Interviewer: What is the target?

Designer: A TetR-family transcriptional regulator from Reinekea, possibly just one domain of it. The site is mostly helical, mixing charged and hydrophobic side chains.

Interviewer: The target sequence is: MTDKRTQLINAATDLFAREGFWNTSTARIAKHAGVATGTLFNYFASKEALIDAVYVEIKTRVADATLPGLPDLNDTVACFNHFWCTYIRWGVDNPIEHDLLQQMKLANMASQEAETQLHQQFAVMGQLLEHFSRLDNTVAVPLPYMIKLIFAQLEVAIDSAIDANLTGAALQQHIDTGFAIALRSLTIN

The starting binder, a nanobody numbered sequentially along its chain, is: DVQLVESGGGLVQPGGSLRLSCAASGRTSSIRSTGWFRQAPGKAREFVVAIFGNGKTKDAVSLEGRFTISRDNAKNTVYLQINSLRPEDTAVYYCASSTSPRRVNYGRPDAYDYWGQGTLVTVSS

Predicted complex (target, then binder):
Amino acid sequence: MTDKRTQLINAATDLFAREGFWNTSTARIAKHAGVATGTLFNYFASKEALIDAVYVEIKTRVADATLPGLPDLNDTVACFNHFWCTYIRWGVDNPIEHDLLQQMKLANMASQEAETQLHQQFAVMGQLLEHFSRLDNTVAVPLPYMIKLIFAQLEVAIDSAIDANLTGAALQQHIDTGFAIALRSLTIN
Amino acid sequence: DVQLVESGGGLVQPGGSLRLSCAASGRTSSIRSTGWFRQAPGKAREFVVAIFGNGKTKDAVSLEGRFTISRDNAKNTVYLQINSLRPEDTAVYYCASSTSPRRVNYGRPDAYDYWGQGTLVTVSS
Repeated sequence: MTDKRTQLINAATDLFAREGFWNTSTARIAKHAGVATGTLFNYFASKEALIDAVYVEIKTRVADATLPGLPDLNDTVACFNHFWCTYIRWGVDNPIEHDLLQQMKLANMASQEAETQLHQQFAVMGQLLEHFSRLDNTVAVPLPYMIKLIFAQLEVAIDSAIDANLTGAALQQHIDTGFAIALRSLTIN
Repeated sequence: DVQLVESGGGLVQPGGSLRLSCAASGRTSSIRSTGWFRQAPGKAREFVVAIFGNGKTKDAVSLEGRFTISRDNAKNTVYLQINSLRPEDTAVYYCASSTSPRRVNYGRPDAYDYWGQGTLVTVSS
């Protein structure tokens, strides 16, 4: 049994994925959660605050999938490979949450408070990417461009793995091939 | 373009079961997801269940797991198994397909690009 705040976030996540966050009322979210509408507003001052909480929740699930098991932080390429593999596996295993996350990013829904919290959750990855960007054999592009390029390649890898229904060894080979391509796109050697 | 043809509807008794088929033809390789909707007389079209490219499915929680979707890629056919039928399940059932690579809004009719003509399921009262 989960608390009411968690029940509301889970209900909102499900309905936003099913019907879109623009078209889902707080009354429907409360009903889906088994909670009175007035109780919903005790936890979230607005629908926008609830959307923000869903965004943070999904990003937290990404952190939980990708941050455990990082290798030696001095081995930047190994850390990049770890993130590459774990992110793709999370996306293949959770395609609806992944797609909802992408929809929310495009809509620019996150509050400043949410962005600050997420920056803290991903601080180690941010530091690793900054260090990687300064290596002698790394392409000389701004860090925001590099981040966008990495995520574009992750999206291609996830979508093609889902479309081809890759599993097991075939999925692992697909992930490894994509990493080699991504690393080459980011290095001069 | 994609063309969808539903079949398998008919008259059934309460508690019975029925399997609906949705045969796809045309540019079937463009299909990223397939869903089933239903429309009772005088009501809006309602989401039932969807299947995505990796075989994962999502159903309407209010239907209590009585509706199961499956796919046969060799036949370009998607099935809807309906169990423990109730009189309130009486509706025209539609299959729909989406070419969108995104797996959200799957409960909204306007997220689907192609629709079948529908097949009527009547559950006797």

How should we read the results?

Designer: All structures and binding effects here are computed, and only experiments could confirm them. Each variant is compared with the template, the best design so far.

Interviewer: What does Y106T do?

Designer: Tyr106, in the binder's CDR3 loop, rests against target Ala17, Arg18 and Ile96, and hydrogen-bonds to Arg18 backbone to backbone. The calculation disfavors the edit and gives no reliable pose. Threonine is probably too short to span that surface.

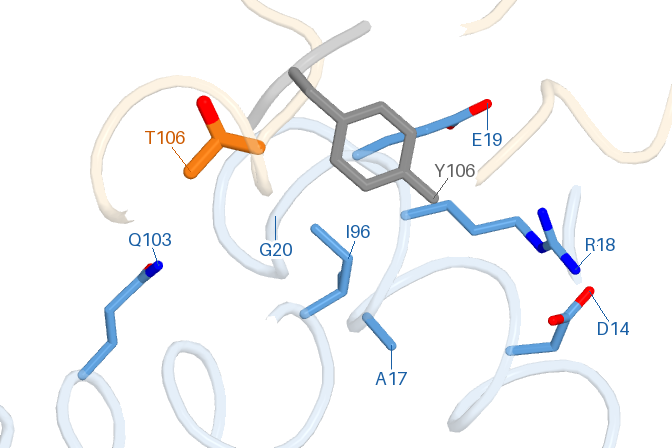
Y106T with target Ala17, Arg18 and Ile96; close-ups show old side chains gray, new ones orange and target residues blue. Each close-up shows one of several predicted models, with close polar atoms joined by dashes; only those that persist from model to model count as bonds in the text.

Interviewer: And G53D with Y106S?

Designer: Gly53, in CDR2, has no lasting target contact; Tyr106 sits as before. The pair is disfavored, with its placement uncertain. Losing the ring may explain this, though the added charge could contribute.

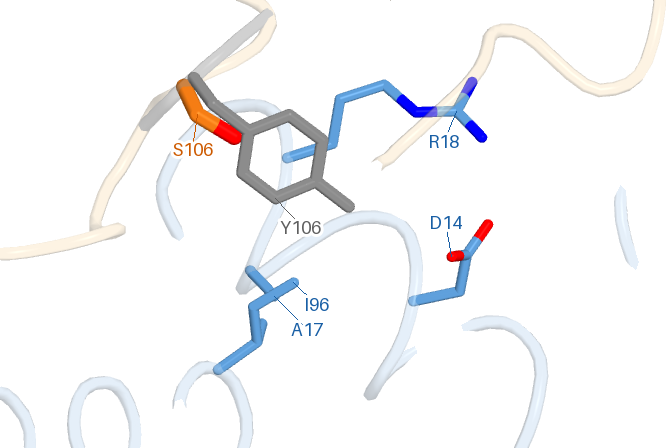
Y106S, overlaid on the template's pose, with target Ala17, Arg18 and Ile96.

Interviewer: What about Y106V?

Designer: It replaces the same ring and is disfavored too, without a dependable pose. Valine is hydrophobic, so a small nonpolar group apparently cannot substitute for tyrosine's broad face.

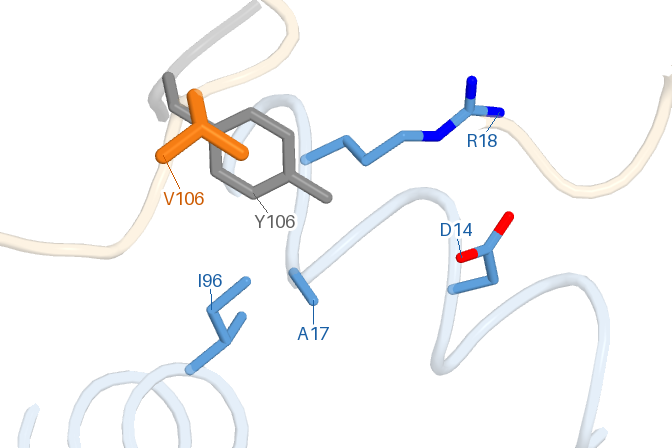
Y106V with target Ala17, Arg18 and Ile96.

Interviewer: How about R103G with N105R?

Designer: In CDR3, Arg103 lies against target Pro95 and Asp99 and forms salt bridges with Asp99 and Asp159. Asn105 hydrogen-bonds to the backbone of target Ala17 and Gly20. The calculation disfavors this variant and cannot place it confidently. Lost packing at 103 or crowding at 105 could be responsible.

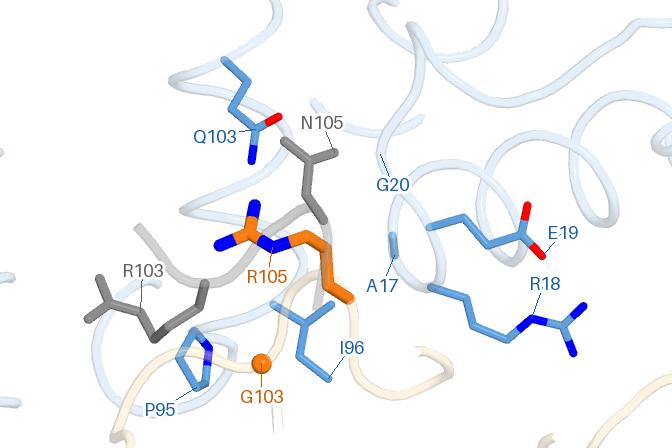
R103G and N105R with target Ala17, Gly20 and Pro95.

Interviewer: And N105Q with R108K?

Designer: Asn105 has those backbone bonds, while Arg108 leans on target Glu19 and hydrogen-bonds to its backbone. The pair is disfavored, and no clear pose emerges. Both edits are conservative, but such bonds may depend on exact reach and geometry.

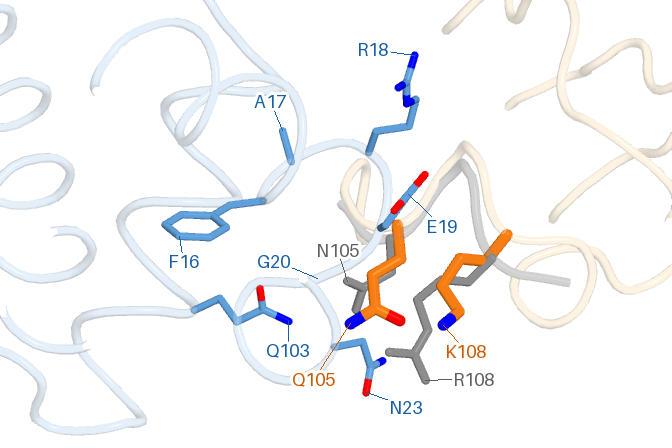
N105Q and R108K with target Ala17, Glu19 and Gly20.

Interviewer: What happens with R32S and D59E?

Designer: Arg32, in CDR1, forms a salt bridge with target Asp163; Asp59, in CDR2, only grazes target Arg18. This variant is disfavored and its pose unresolved. Serine cannot form that bridge, a plausible cause, though the edits aren't separated.

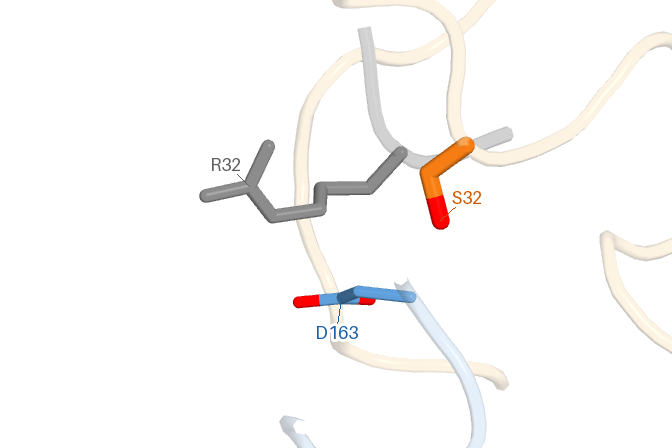
R32S with target Asp163.

Interviewer: And T99V?

Designer: The binder's Thr99, in CDR3, makes no consistent target contact. The calculation is essentially indifferent, and the template stays. Valine makes none either, which probably explains the tie.

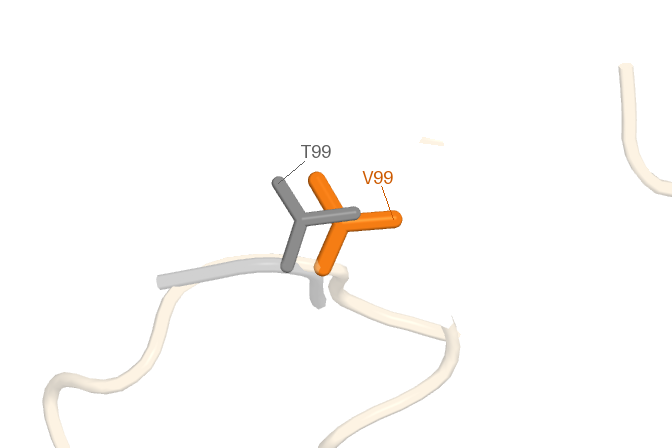
T99V, with no target residue close enough to draw.

Interviewer: What about R102L with G107R?

Designer: In CDR3, Arg102 forms a salt bridge with target Asp99, and Gly107 bonds backbone to backbone with target Arg18. The combination is disfavored, with no trustworthy pose. It removes a charge pair and may crowd a close backbone approach.

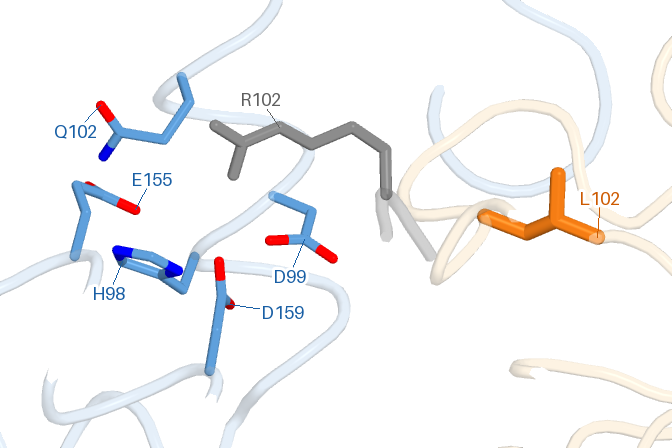
R102L, overlaid on the template's pose, with target Asp99 and Asp159.

Interviewer: And R102H with G107R?

Designer: The same contacts are at stake. Again the calculation disfavors the variant and leaves its placement unclear. The shared Arg107, bulky and positive near target Arg18, is a suspect, but both variants also lose Arg102.

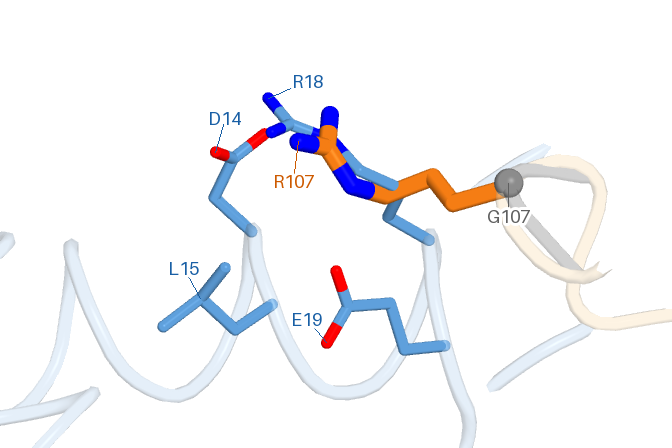
G107R, overlaid on the template's pose, with target Arg18 and Glu19.

Interviewer: What does N105G do?

Designer: It removes the asparagine side chain beside target Ala17 and Gly20. The calculation favors it, and it becomes the template. Gly105 keeps the Ala17 backbone bond but loses the one to Gly20. The binder's Val104 gains a backbone hydrogen bond to target Asp99, and Arg32 and Arg102 settle against target Asp163 and Gln103, respectively, while Arg103 loses its Asp99 salt bridge. Glycine's small size and flexibility probably let the loop seat better.

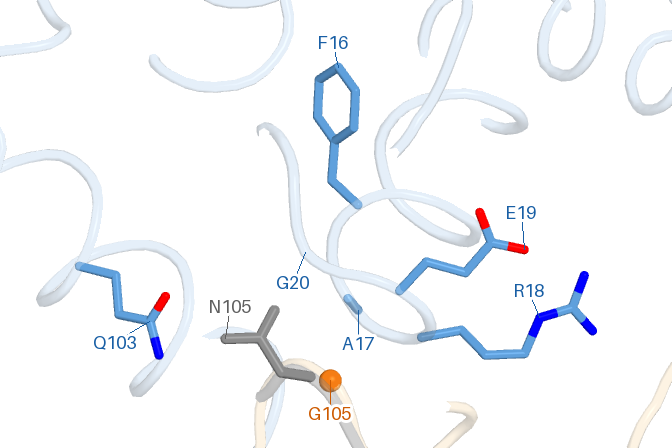
N105G with target Ala17, Gly20 and Gln103.

Interviewer: How about R32K with R103F?

Designer: Arg32 touches and charge-pairs with target Asp163. Arg103 now lies across target Pro95, Ile96, Asp99 and Ile162, with a salt bridge to Asp159. The pair is favored and carried forward. Lys32 still touches Asp163, now hydrogen-bonding to its backbone. Phe103 covers Pro95, Ile96 and Ile162 and retains a backbone bond to Asp99. The binder's Asn54 takes over from Lys56 against Pro95, and Arg102 loses its Asp99 bridge and Gln103 contact. An aromatic ring plausibly suits this hydrophobic patch, but neither edit can be credited alone.

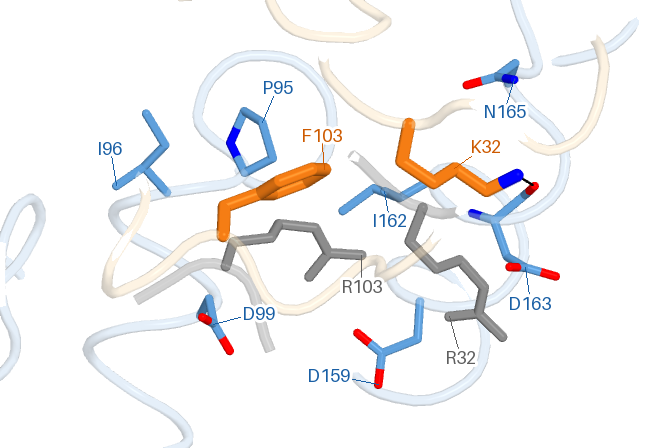
R32K and R103F with target Pro95, Ile96, Ile162 and Asp163.

Interviewer: And N54G with Y106M?

Designer: Asn54, in CDR2, touches target Pro95 and hydrogen-bonds to the Asp93 backbone; Tyr106 still spans target Ala17, Arg18 and Ile96. The calculation strongly disfavors this variant, finding no convincing pose. Flexible methionine may replace a flat ring poorly, and glycine gives up Asn54's side chain.

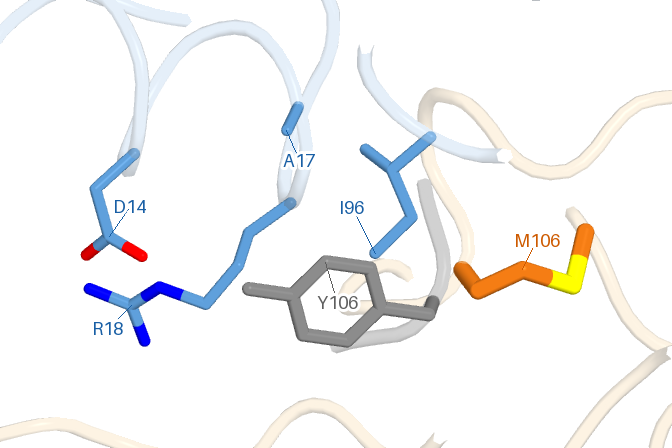
Y106M with target Ala17, Arg18 and Ile96.

Interviewer: What about K32V with Y106D?

Designer: Lys32 holds target Asp163, and Tyr106 covers its usual patch. This pair is heavily disfavored, with no reliable placement. Valine lacks lysine's hydrogen-bond donor, and aspartate would put charge against a partly nonpolar surface; either could hurt.

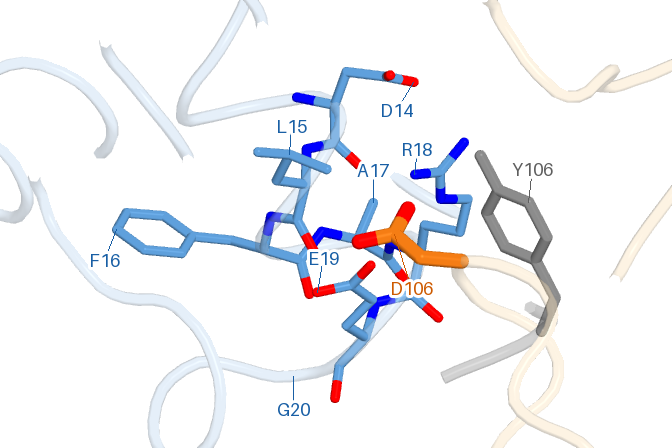
Y106D, overlaid on the template's pose, with target Asp14, Ala17 and Arg18.

Interviewer: And F52Q with Y106F?

Designer: Phe52, in CDR2, and Tyr106 both touch target Ile96. The variant is strongly disfavored, its pose uncertain. Phenylalanine preserves the ring at 106, so the cost may come from the missing hydroxyl, the polar replacement at 52, or both.

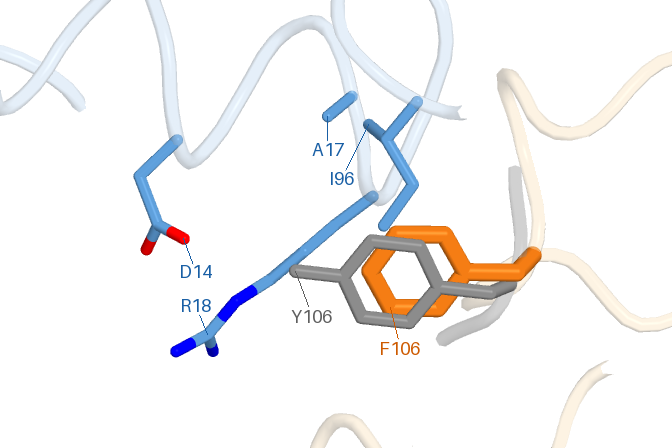
Y106F with target Ala17, Arg18 and Ile96.

Interviewer: What does K58F do?

Designer: Lys58, in CDR2, also rests on target Ile96. The calculation disfavors the edit. Phe58 keeps that contact, but the binder's Phe52, Asn54 and Lys32 lose packing against target Ile96, Pro95 and Asp163, respectively. Lys56 gains contacts with target Asp93 and Pro95, and Arg102 regains its salt bridge, evidently without compensating. The ring may displace its neighbors.

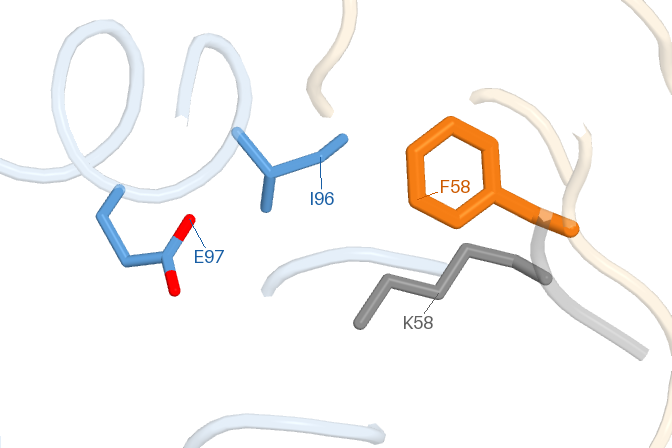
K58F with target Ile96 and Glu97.

Interviewer: How about G53S with P101R?

Designer: Gly53 now just brushes target Asn165, and Pro101, in CDR3, skims target Ile162 and Asp163. The pair is favored and becomes the template. Ser53 remains peripheral, while Arg101 lies along target Asp159, Ile162 and Asp163, forming salt bridges with both aspartates. That charge match is the likely explanation, though no variant isolates it.

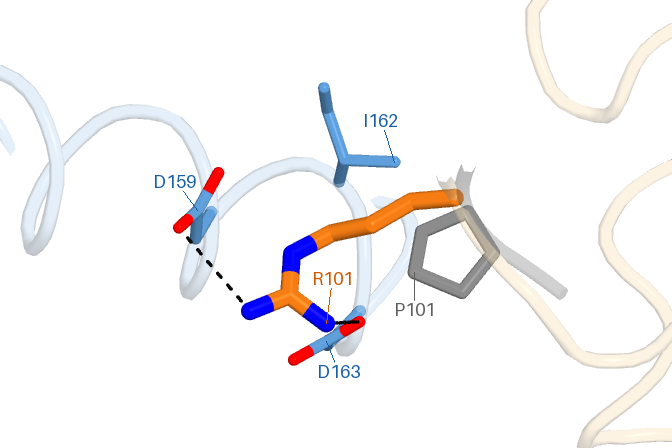
P101R with target Asp159, Ile162 and Asp163.

Interviewer: And G105K with R108W?

Designer: Gly105 bonds to the backbone of target Ala17, and Arg108 holds target Glu19. The calculation disfavors this by a wide margin and offers no firm pose. Lysine may crowd the space glycine freed, while tryptophan lacks arginine's reach and charge.

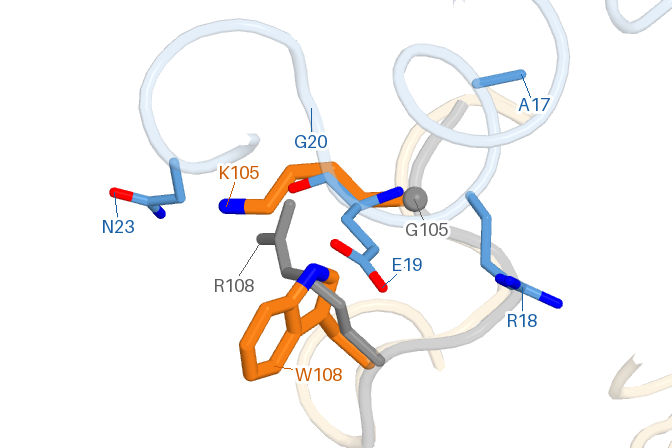
G105K and R108W with target Ala17, Glu19 and Gly20.

Interviewer: Which design comes out best overall?

Designer: The one carrying R32K, G53S, P101R, R103F and N105G. It is strongly favored over the start, although its predicted interface is only moderately confident.

Its sequence is: DVQLVESGGGLVQPGGSLRLSCAASGRTSSIKSTGWFRQAPGKAREFVVAIFSNGKTKDAVSLEGRFTISRDNAKNTVYLQINSLRPEDTAVYYCASSTSRRFVGYGRPDAYDYWGQGTLVTVSS

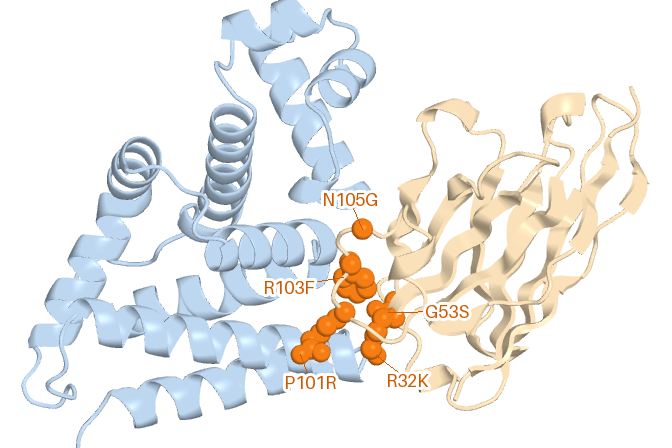
The final complex, target pale blue and binder pale orange, with changed side chains as orange spheres.

Interviewer: So what does this target want from a binder?

Designer: The predictions favor a CDR3 whose residues 105 to 108 follow the backbone of target Ala17, Arg18 and Glu19. Glycine is preferred at 105, and Tyr106, Gly107 and Arg108 are best retained, though the latter two change only in paired edits.

Around target Pro95, Ile96 and Ile162, the favored design offers hydrophobic packing from Phe103 and Phe52, supported by Asn54 and Lys58. Beside target Asp159 and Asp163 it places positive side chains, Arg101 and Lys32. Support for the new residues at 32, 101 and 103 also comes from paired edits.

The predictions argue against small replacements for Tyr106 and phenylalanine at 58 and, more tentatively, against long side chains at 105 or 107. Nor do they demand every salt bridge: the favored design gives up both bridges to target Asp99 and holds it through backbone hydrogen bonds and packing.